Tuning a nanobody against a DUF2384 domain-containing protein

The target is a DUF2384 domain-containing protein from a Gemmatimonadota bacterium, and the sequence used here may be just one domain of it. The site is mostly helical, bringing together a stretch near the N-terminus, a central segment and a segment near the C-terminus. The binder is a nanobody of 114 residues.

Target sequence: MSKLEAHATDRTIMMLDRLRGIFDSDAEISRALGVDPAQLSPWRRGQEPSDPAWDRLVDLFAVVSKLEGFYSPARTRTWLEGINAHLGDRSPLYLIRHGDTGEVISAIHATKAGAYV

Starting nanobody: QVQLVESGGGLVQVGGSLRLSCVVSGSISSITIMGWYRQAPGKRREMVADIFSDGIAFYAGSVKGRFTISRDNAKKTSYLQMNNVKPEDTGVYYCRLYSGSRYWGQGTQVTVSS

Backbone model:
Amino acid sequence: MSKLEAHATDRTIMMLDRLRGIFDSDAEISRALGVDPAQLSPWRRGQEPSDPAWDRLVDLFAVVSKLEGFYSPARTRTWLEGINAHLGDRSPLYLIRHGDTGEVISAIHATKAGAYV
Amino acid sequence: QVQLVESGGGLVQVGGSLRLSCVVSGSISSITIMGWYRQAPGKRREMVADIFSDGIAFYAGSVKGRFTISRDNAKKTSYLQMNNVKPEDTGVYYCRLYSGSRYWGQGTQVTVSS
């Protein structure tokens, strides 16, 4: 464990801990992010995620945070995993894994505004 | 097109204070992280402080207790209050944000003199 990585680890741990409010395990978080399930334990011990993995973590965290208070945790998980016609029959998690989180955020804004009945 | 405009840099005496501001303009709707990085001559750019949209802040160990980051979500602005500055705080300070992509400002020079 490297002392030089403690501050980046703090951000990563905070995001992972918040995501555990939605997902039941780190293995499920790794599946949502599209990363090897063996990667999250090292992250918690101070290993920096790769840039793409870190970006996906931040994106998933941002989406979950925008749904907080609007959906229950269970509904948030179902929504993230489900095929969505408003997203071209793709799931929000698919879009996050592919760097298209902007479409997911737009869909959340539309949902909150009542655009989808 | 997103623009990040830093201000507040300049010369400051050891032990003094300086406040940096970063205003974000353009087509950006949700800013997950706003922050500040710095680069001294001959060194790598290093994280100084990050602040998430709910106000949770993280600091490099070298500035903890001396610097404070804050943000105004309505104005899309972050602030870095630098207190009790030291010579090692000299460098170019870059505004940074993350909103699906990473965005950087042009940087503002901070020079700590005795």

Residues are numbered sequentially along each chain, not by an antibody numbering scheme. All structures and binding outcomes here are computed, and none comes from a measurement. Each variant is made from, and compared with, the best design so far, called the parent sequence. Mutations are always in the nanobody.

The first variant is I33→L, in CDR1, where the isoleucine rests against target V58. It is predicted to bind worse. The leucine meets target W54 instead, and nanobody R102 gains a hydrogen bond to the backbone of target D51. Moving the branch point of the side chain seems to cost the fit against target V58 in this setting. The starting sequence remains the parent.

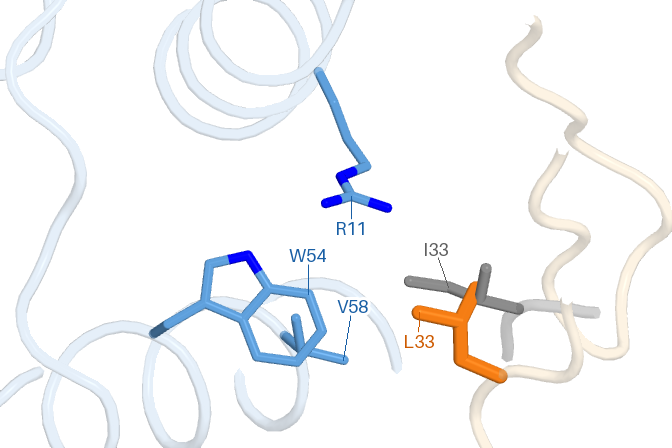
I33→L near target R11, W54 and V58, with the old side chain in gray, the new one in orange and the target's residues in blue. These views use one predicted model apiece and draw its polar contacts as dashes; the text goes by what most predictions agree on, which may be fewer bonds.

Y98→R replaces a CDR3 tyrosine that lies against target D55, V58 and D59, hydrogen bonding to D59 and the backbone of D55. The mutation is predicted to be harmful and is dropped. Arginine forms salt bridges with both aspartates, but farther away nanobody Y59 loses its backbone hydrogen bond to target H7 as the contacts around the target's N-terminus rearrange. Complementary charge apparently does not make up for the broad, flat ring.

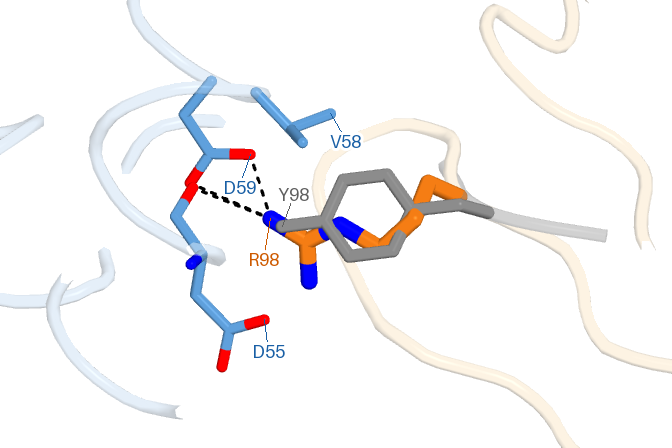
Y98→R with target D55, V58 and D59.

S29→R + R102→G changes two loops. In CDR1, S29 only grazes target H109, while in CDR3, R102 forms salt bridges with target D51 and D55. The pair is predicted to impair binding and is not kept. The new arginine merely brushes target S106 and H109, and glycine has no side chain to offer the aspartates. Losing the salt bridges is a plausible cause, though the mutations are not tested separately.

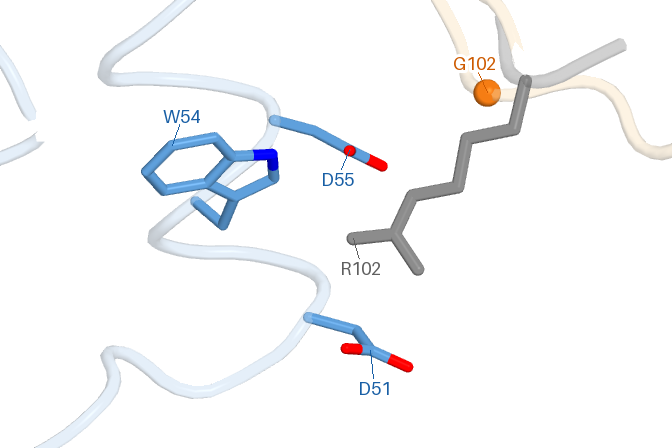
R102→G with target D51, W54 and D55.

I56→T + A57→T alters CDR2, where I56 has only a glancing contact with target R18 and A57 has no stable partner. This variant is predicted to bind more weakly, so the parent stands. Neither threonine adds a contact, yet nanobody S30 loses its hydrogen bond to target K66, F52 its packing on target M15, and Y59 its backbone bond to target H7. The effect may be indirect, through the shape of the loop.

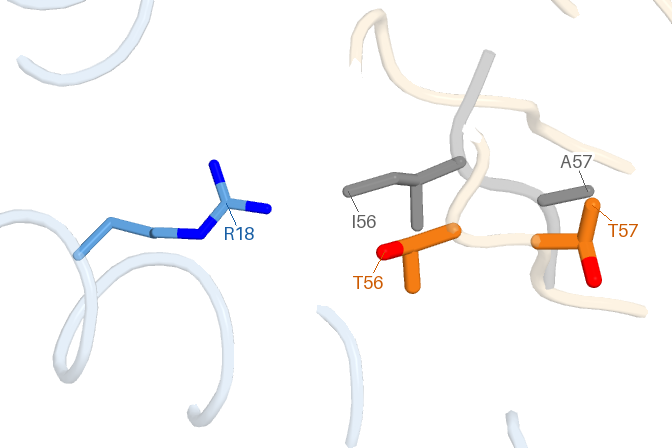
I56→T + A57→T with target R18.

D50→R reverses the charge of a CDR2 residue that lies against target R11 and forms a salt bridge with it. The variant is predicted to bind much worse and is rejected. No reliable binding pose emerges, so there are no new contacts to read. The likely reason is that an attractive pair becomes two bulky positive side chains competing for the same space.

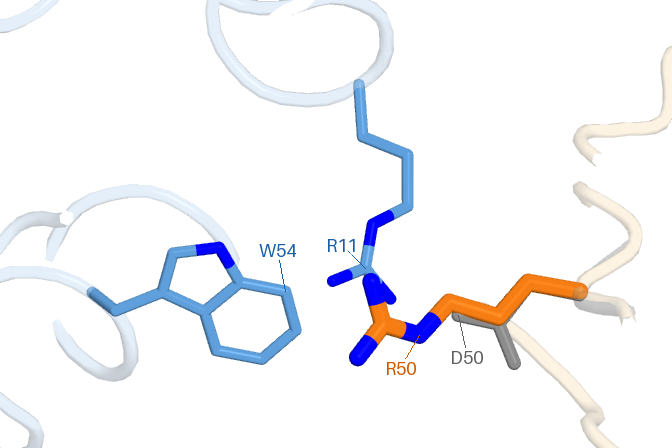
D50→R, with the variant laid onto the earlier design's pose, near target R11 and W54.

F58→W enlarges a CDR2 aromatic residue that sits against target D10, R11 and M14. The mutation is predicted to be very harmful, and it is discarded. The nanobody can no longer be placed on the target with confidence. Tryptophan keeps the aromatic character, but its fused rings may be too large for the space along this helix.

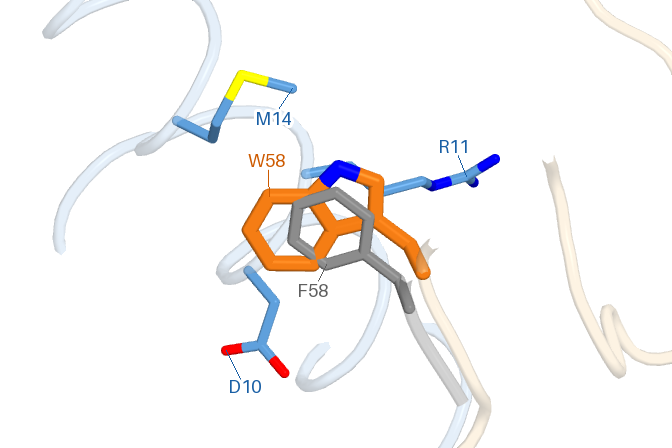
F58→W with target D10, R11 and M14.

F58→M puts a flexible hydrophobic chain in place of the same ring, against target D10, R11 and M14. It is predicted to impair binding severely, and phenylalanine stays. Again the pose is uncertain. Together with the tryptophan result, this suggests that hydrophobicity is not enough and that the position depends on the size and flat shape of the phenyl ring.

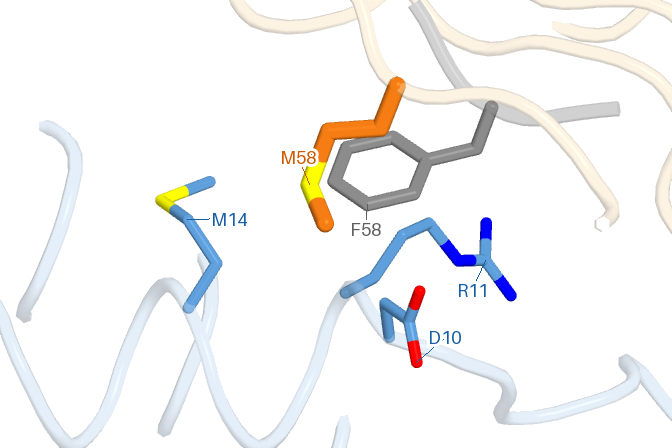
F58→M with target D10, R11 and M14.

D50→W + F58→R replaces both the aspartate paired with target R11 and the ring lying on target D10, R11 and M14. The combination is predicted to bind far more weakly and is set aside. It yields no dependable pose. Blame cannot be divided between the mutations, but removing the negative charge while adding a positive one near target R11 is probably a poor match.

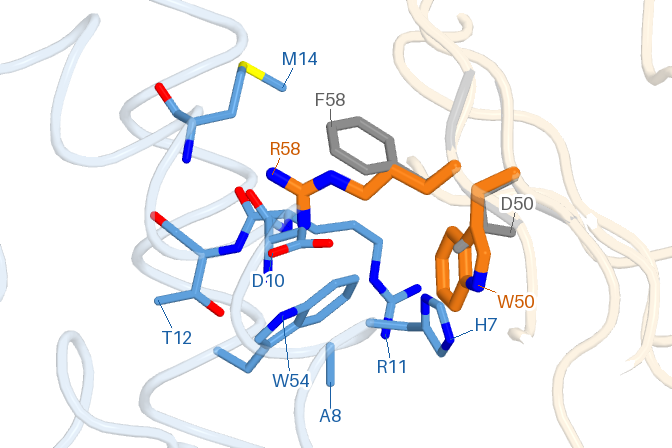
D50→W + F58→R, with the variant laid onto the earlier design's pose, near target H7, A8, D10, R11, T12, M14 and W54.

R96→N removes a CDR3 positive charge that sits close to the like charge of target R11. The mutation is predicted to be harmless, with binding about the same. Asparagine makes no lasting contact with the target. Relieving the apparent repulsion brings no clear benefit, perhaps because it is weak to begin with, and the parent keeps its arginine.

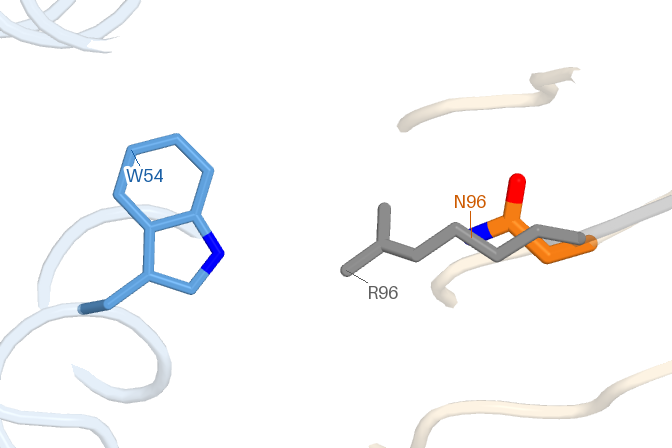
R96→N with target W54.

S29→W + R102→F puts aromatic rings in place of the serine that skims target H109 and the arginine paired with target D51 and D55. The variant is predicted to bind worse and is not carried forward. Tryptophan packs against target G102, but phenylalanine hardly reaches target W54, and nanobody Y59 loses its backbone bond to target H7. As with glycine, leaving the aspartates without a polar partner at nanobody position 102 may contribute, although position 29 again changes too.

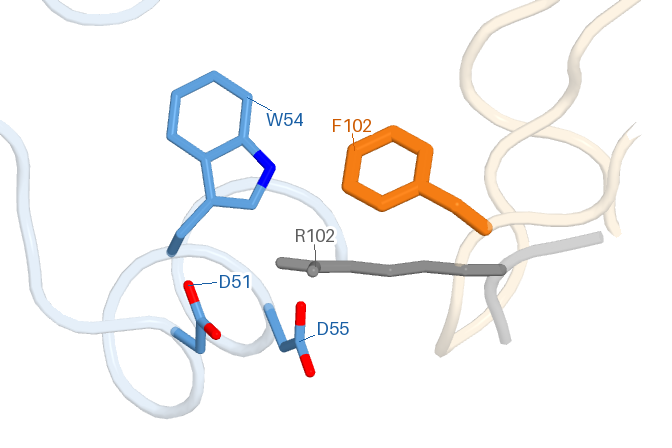
R102→F with target D51, W54 and D55.

S29→I + G100→E changes two small residues at the margin of the interface, S29 near target H109 and the CDR3 residue G100 in faint contact with target D59. The pair is predicted to improve binding and becomes the parent sequence. Isoleucine packs against target I105 and H109, and glutamate also lies against I105. Nanobody Y98 gains packing on target W54 and R102 a hydrogen bond to the backbone of target D55, while D50 loses its packing on target R11. Better coverage of the target's C-terminal helix is the likely benefit, but neither mutation can be credited alone.

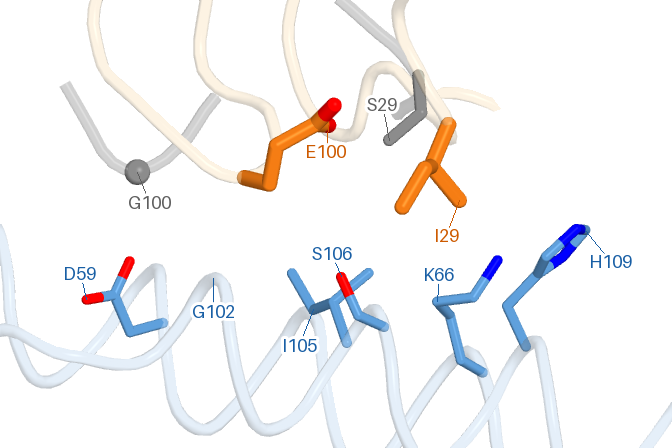
S29→I + G100→E with target D59, K66, G102, I105, S106 and H109.

R102→D acts on an arginine that, in this parent, forms salt bridges with target D55 and D59 as well as the backbone hydrogen bond to D55. It is predicted to be strongly harmful, and the parent is unchanged. Those interactions vanish, and the new aspartate sits close to target D55. Attraction has most likely turned into repulsion at this acidic patch.

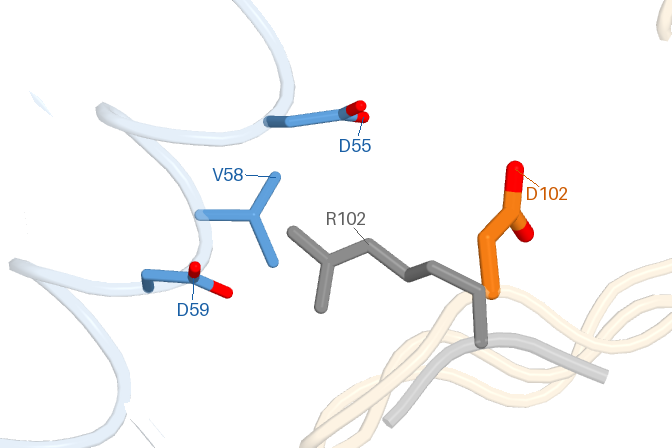
R102→D with target D55, V58 and D59.

I33→D introduces a charge where the isoleucine rests on target V58. The variant is predicted to bind much more weakly and is abandoned. No trustworthy pose is found. A carboxylate pressed against a valine would give up water without gaining a polar partner, which probably explains the result.

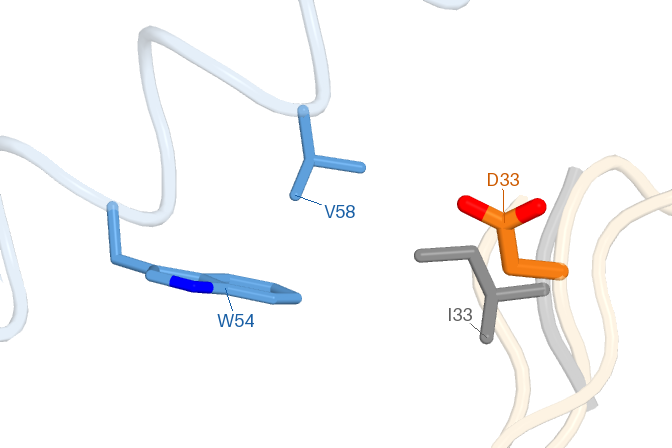
I33→D, with the variant laid onto the earlier design's pose, near target W54 and V58.

S99→K lengthens a CDR3 residue that only just reaches target I105. This mutation is predicted to impair binding greatly and is left out. Lysine makes only glancing contact with target D59 and G102. Meanwhile nanobody I29 leaves target H109, and R102 loses its salt bridge to target D59 and its backbone bond to target D55. The long, charged side chain seems to disturb its neighbors without finding a firm partner of its own.

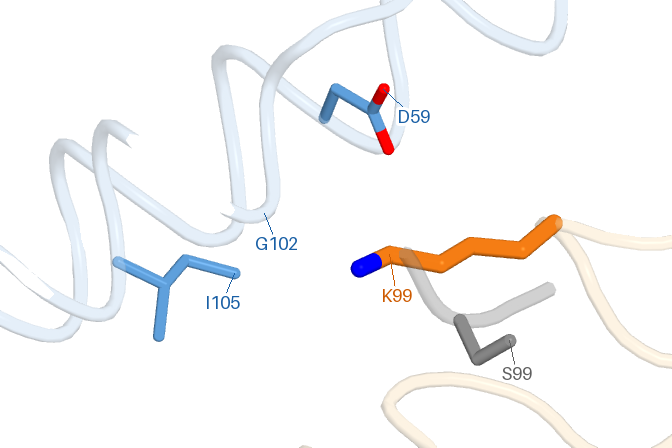
S99→K, with the old binder laid onto the new pose, near target D59, G102 and I105.

I33→L is now made in the parent carrying I29 and E100, where the isoleucine still contacts target V58. Here it is predicted to be helpful, and the variant becomes the parent sequence. This time leucine stays on target V58. Nanobody R96 gains a salt bridge with target D55, and Y98 trades packing on target W54 for hydrogen bonds to W54 and D55, while R102 gives up its backbone bond to D55. The earlier mutations presumably seat the loops in a way that accommodates leucine. The same mutation can thus have opposite predicted effects in different backgrounds.

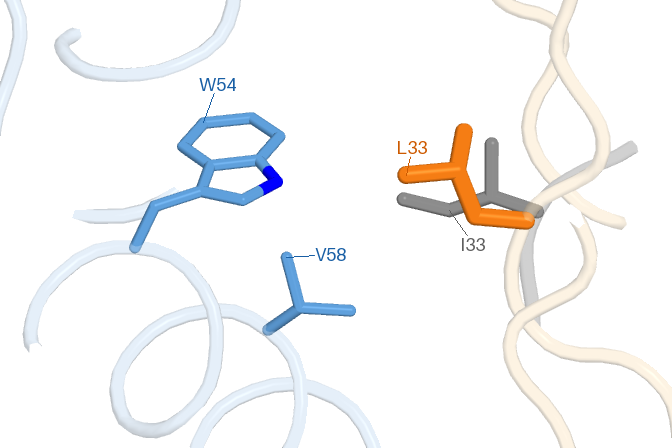
I33→L with target W54 and V58.

R96→H replaces the arginine that now pairs with target D55. The variant is predicted to bind worse, so arginine is retained. Histidine finds no stable contact, nanobody L33 comes away from target V58, and Y98 shifts toward target D59, losing its hydrogen bonds to W54 and D55. Position 96 tolerated asparagine when it had no salt bridge to lose, but it now appears to support the surrounding arrangement.

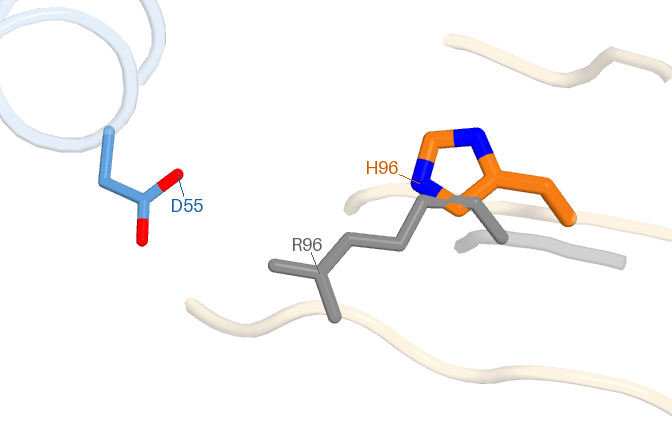
R96→H with target D55.

R102→H shortens the residue that lies against target D55 and forms salt bridges with D55 and D59. It is predicted to bind more tightly and is adopted. Histidine keeps the packing on target D55 and hydrogen bonds to D59, while across the interface nanobody F58 gains contact with target H7. Unlike glycine, phenylalanine or aspartate, histidine can donate a side-chain hydrogen bond to the acidic patch. With nanobody R96 already paired with target D55, a full charge may be unnecessary here, though the contacts do not fully explain the advantage over arginine.

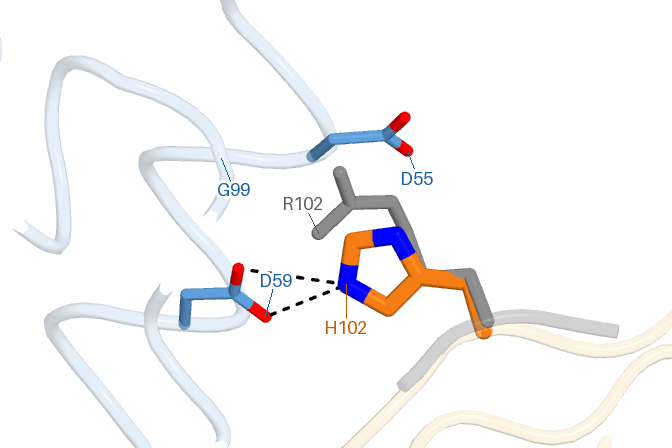
R102→H with target D55, D59 and G99.

The best design overall carries S29→I + I33→L + G100→E + R102→H. It is predicted to bind much better than the starting nanobody, and its interface is modelled with confidence.

Final nanobody: QVQLVESGGGLVQVGGSLRLSCVVSGSIISITLMGWYRQAPGKRREMVADIFSDGIAFYAGSVKGRFTISRDNAKKTSYLQMNNVKPEDTGVYYCRLYSESHYWGQGTQVTVSS

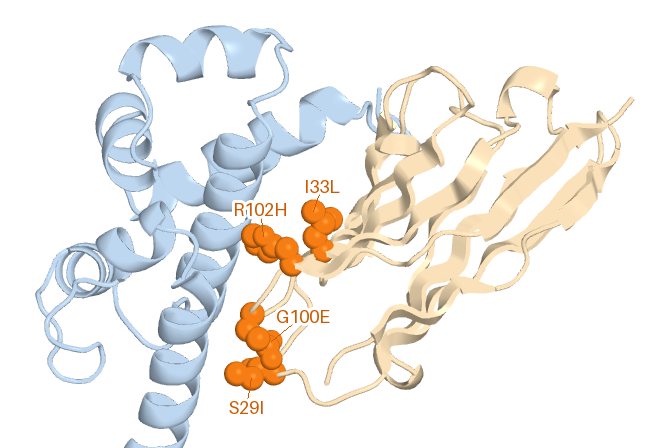
The whole final complex, with the target in pale blue, the nanobody in pale orange and the side chains that differ from the start as orange spheres.

At the target's N-terminal helix, the predictions favor keeping CDR2 as it is. Nanobody D50 supplies a negative charge for target R11, and F58 lays a phenyl ring against target D10, R11 and M14. Reversing that charge, or exchanging the ring for tryptophan or methionine, is strongly disfavored. Nanobody F52 adds packing on target M14, M15 and F61, and the backbone of Y59 hydrogen bonds to target A6 and A8, although neither position is varied.

At the central segment, the predictions favor an aliphatic residue at nanobody position 33 against target V58, with the choice of leucine or isoleucine depending on the background. Target D55 and D59 are best served by hydrogen bond donors on the nanobody: arginine at 96, tyrosine at 98 and histidine at 102. Acidic residues at 33 or 102 are to be avoided, but extra positive charge is no remedy, since arginine at 98 and lysine at 99 are both predicted to impair binding.

At the target's C-terminal helix, the predictions favor nanobody I29 and E100 together, covering target I105 and H109, with the small serine at nanobody position 99 left in place.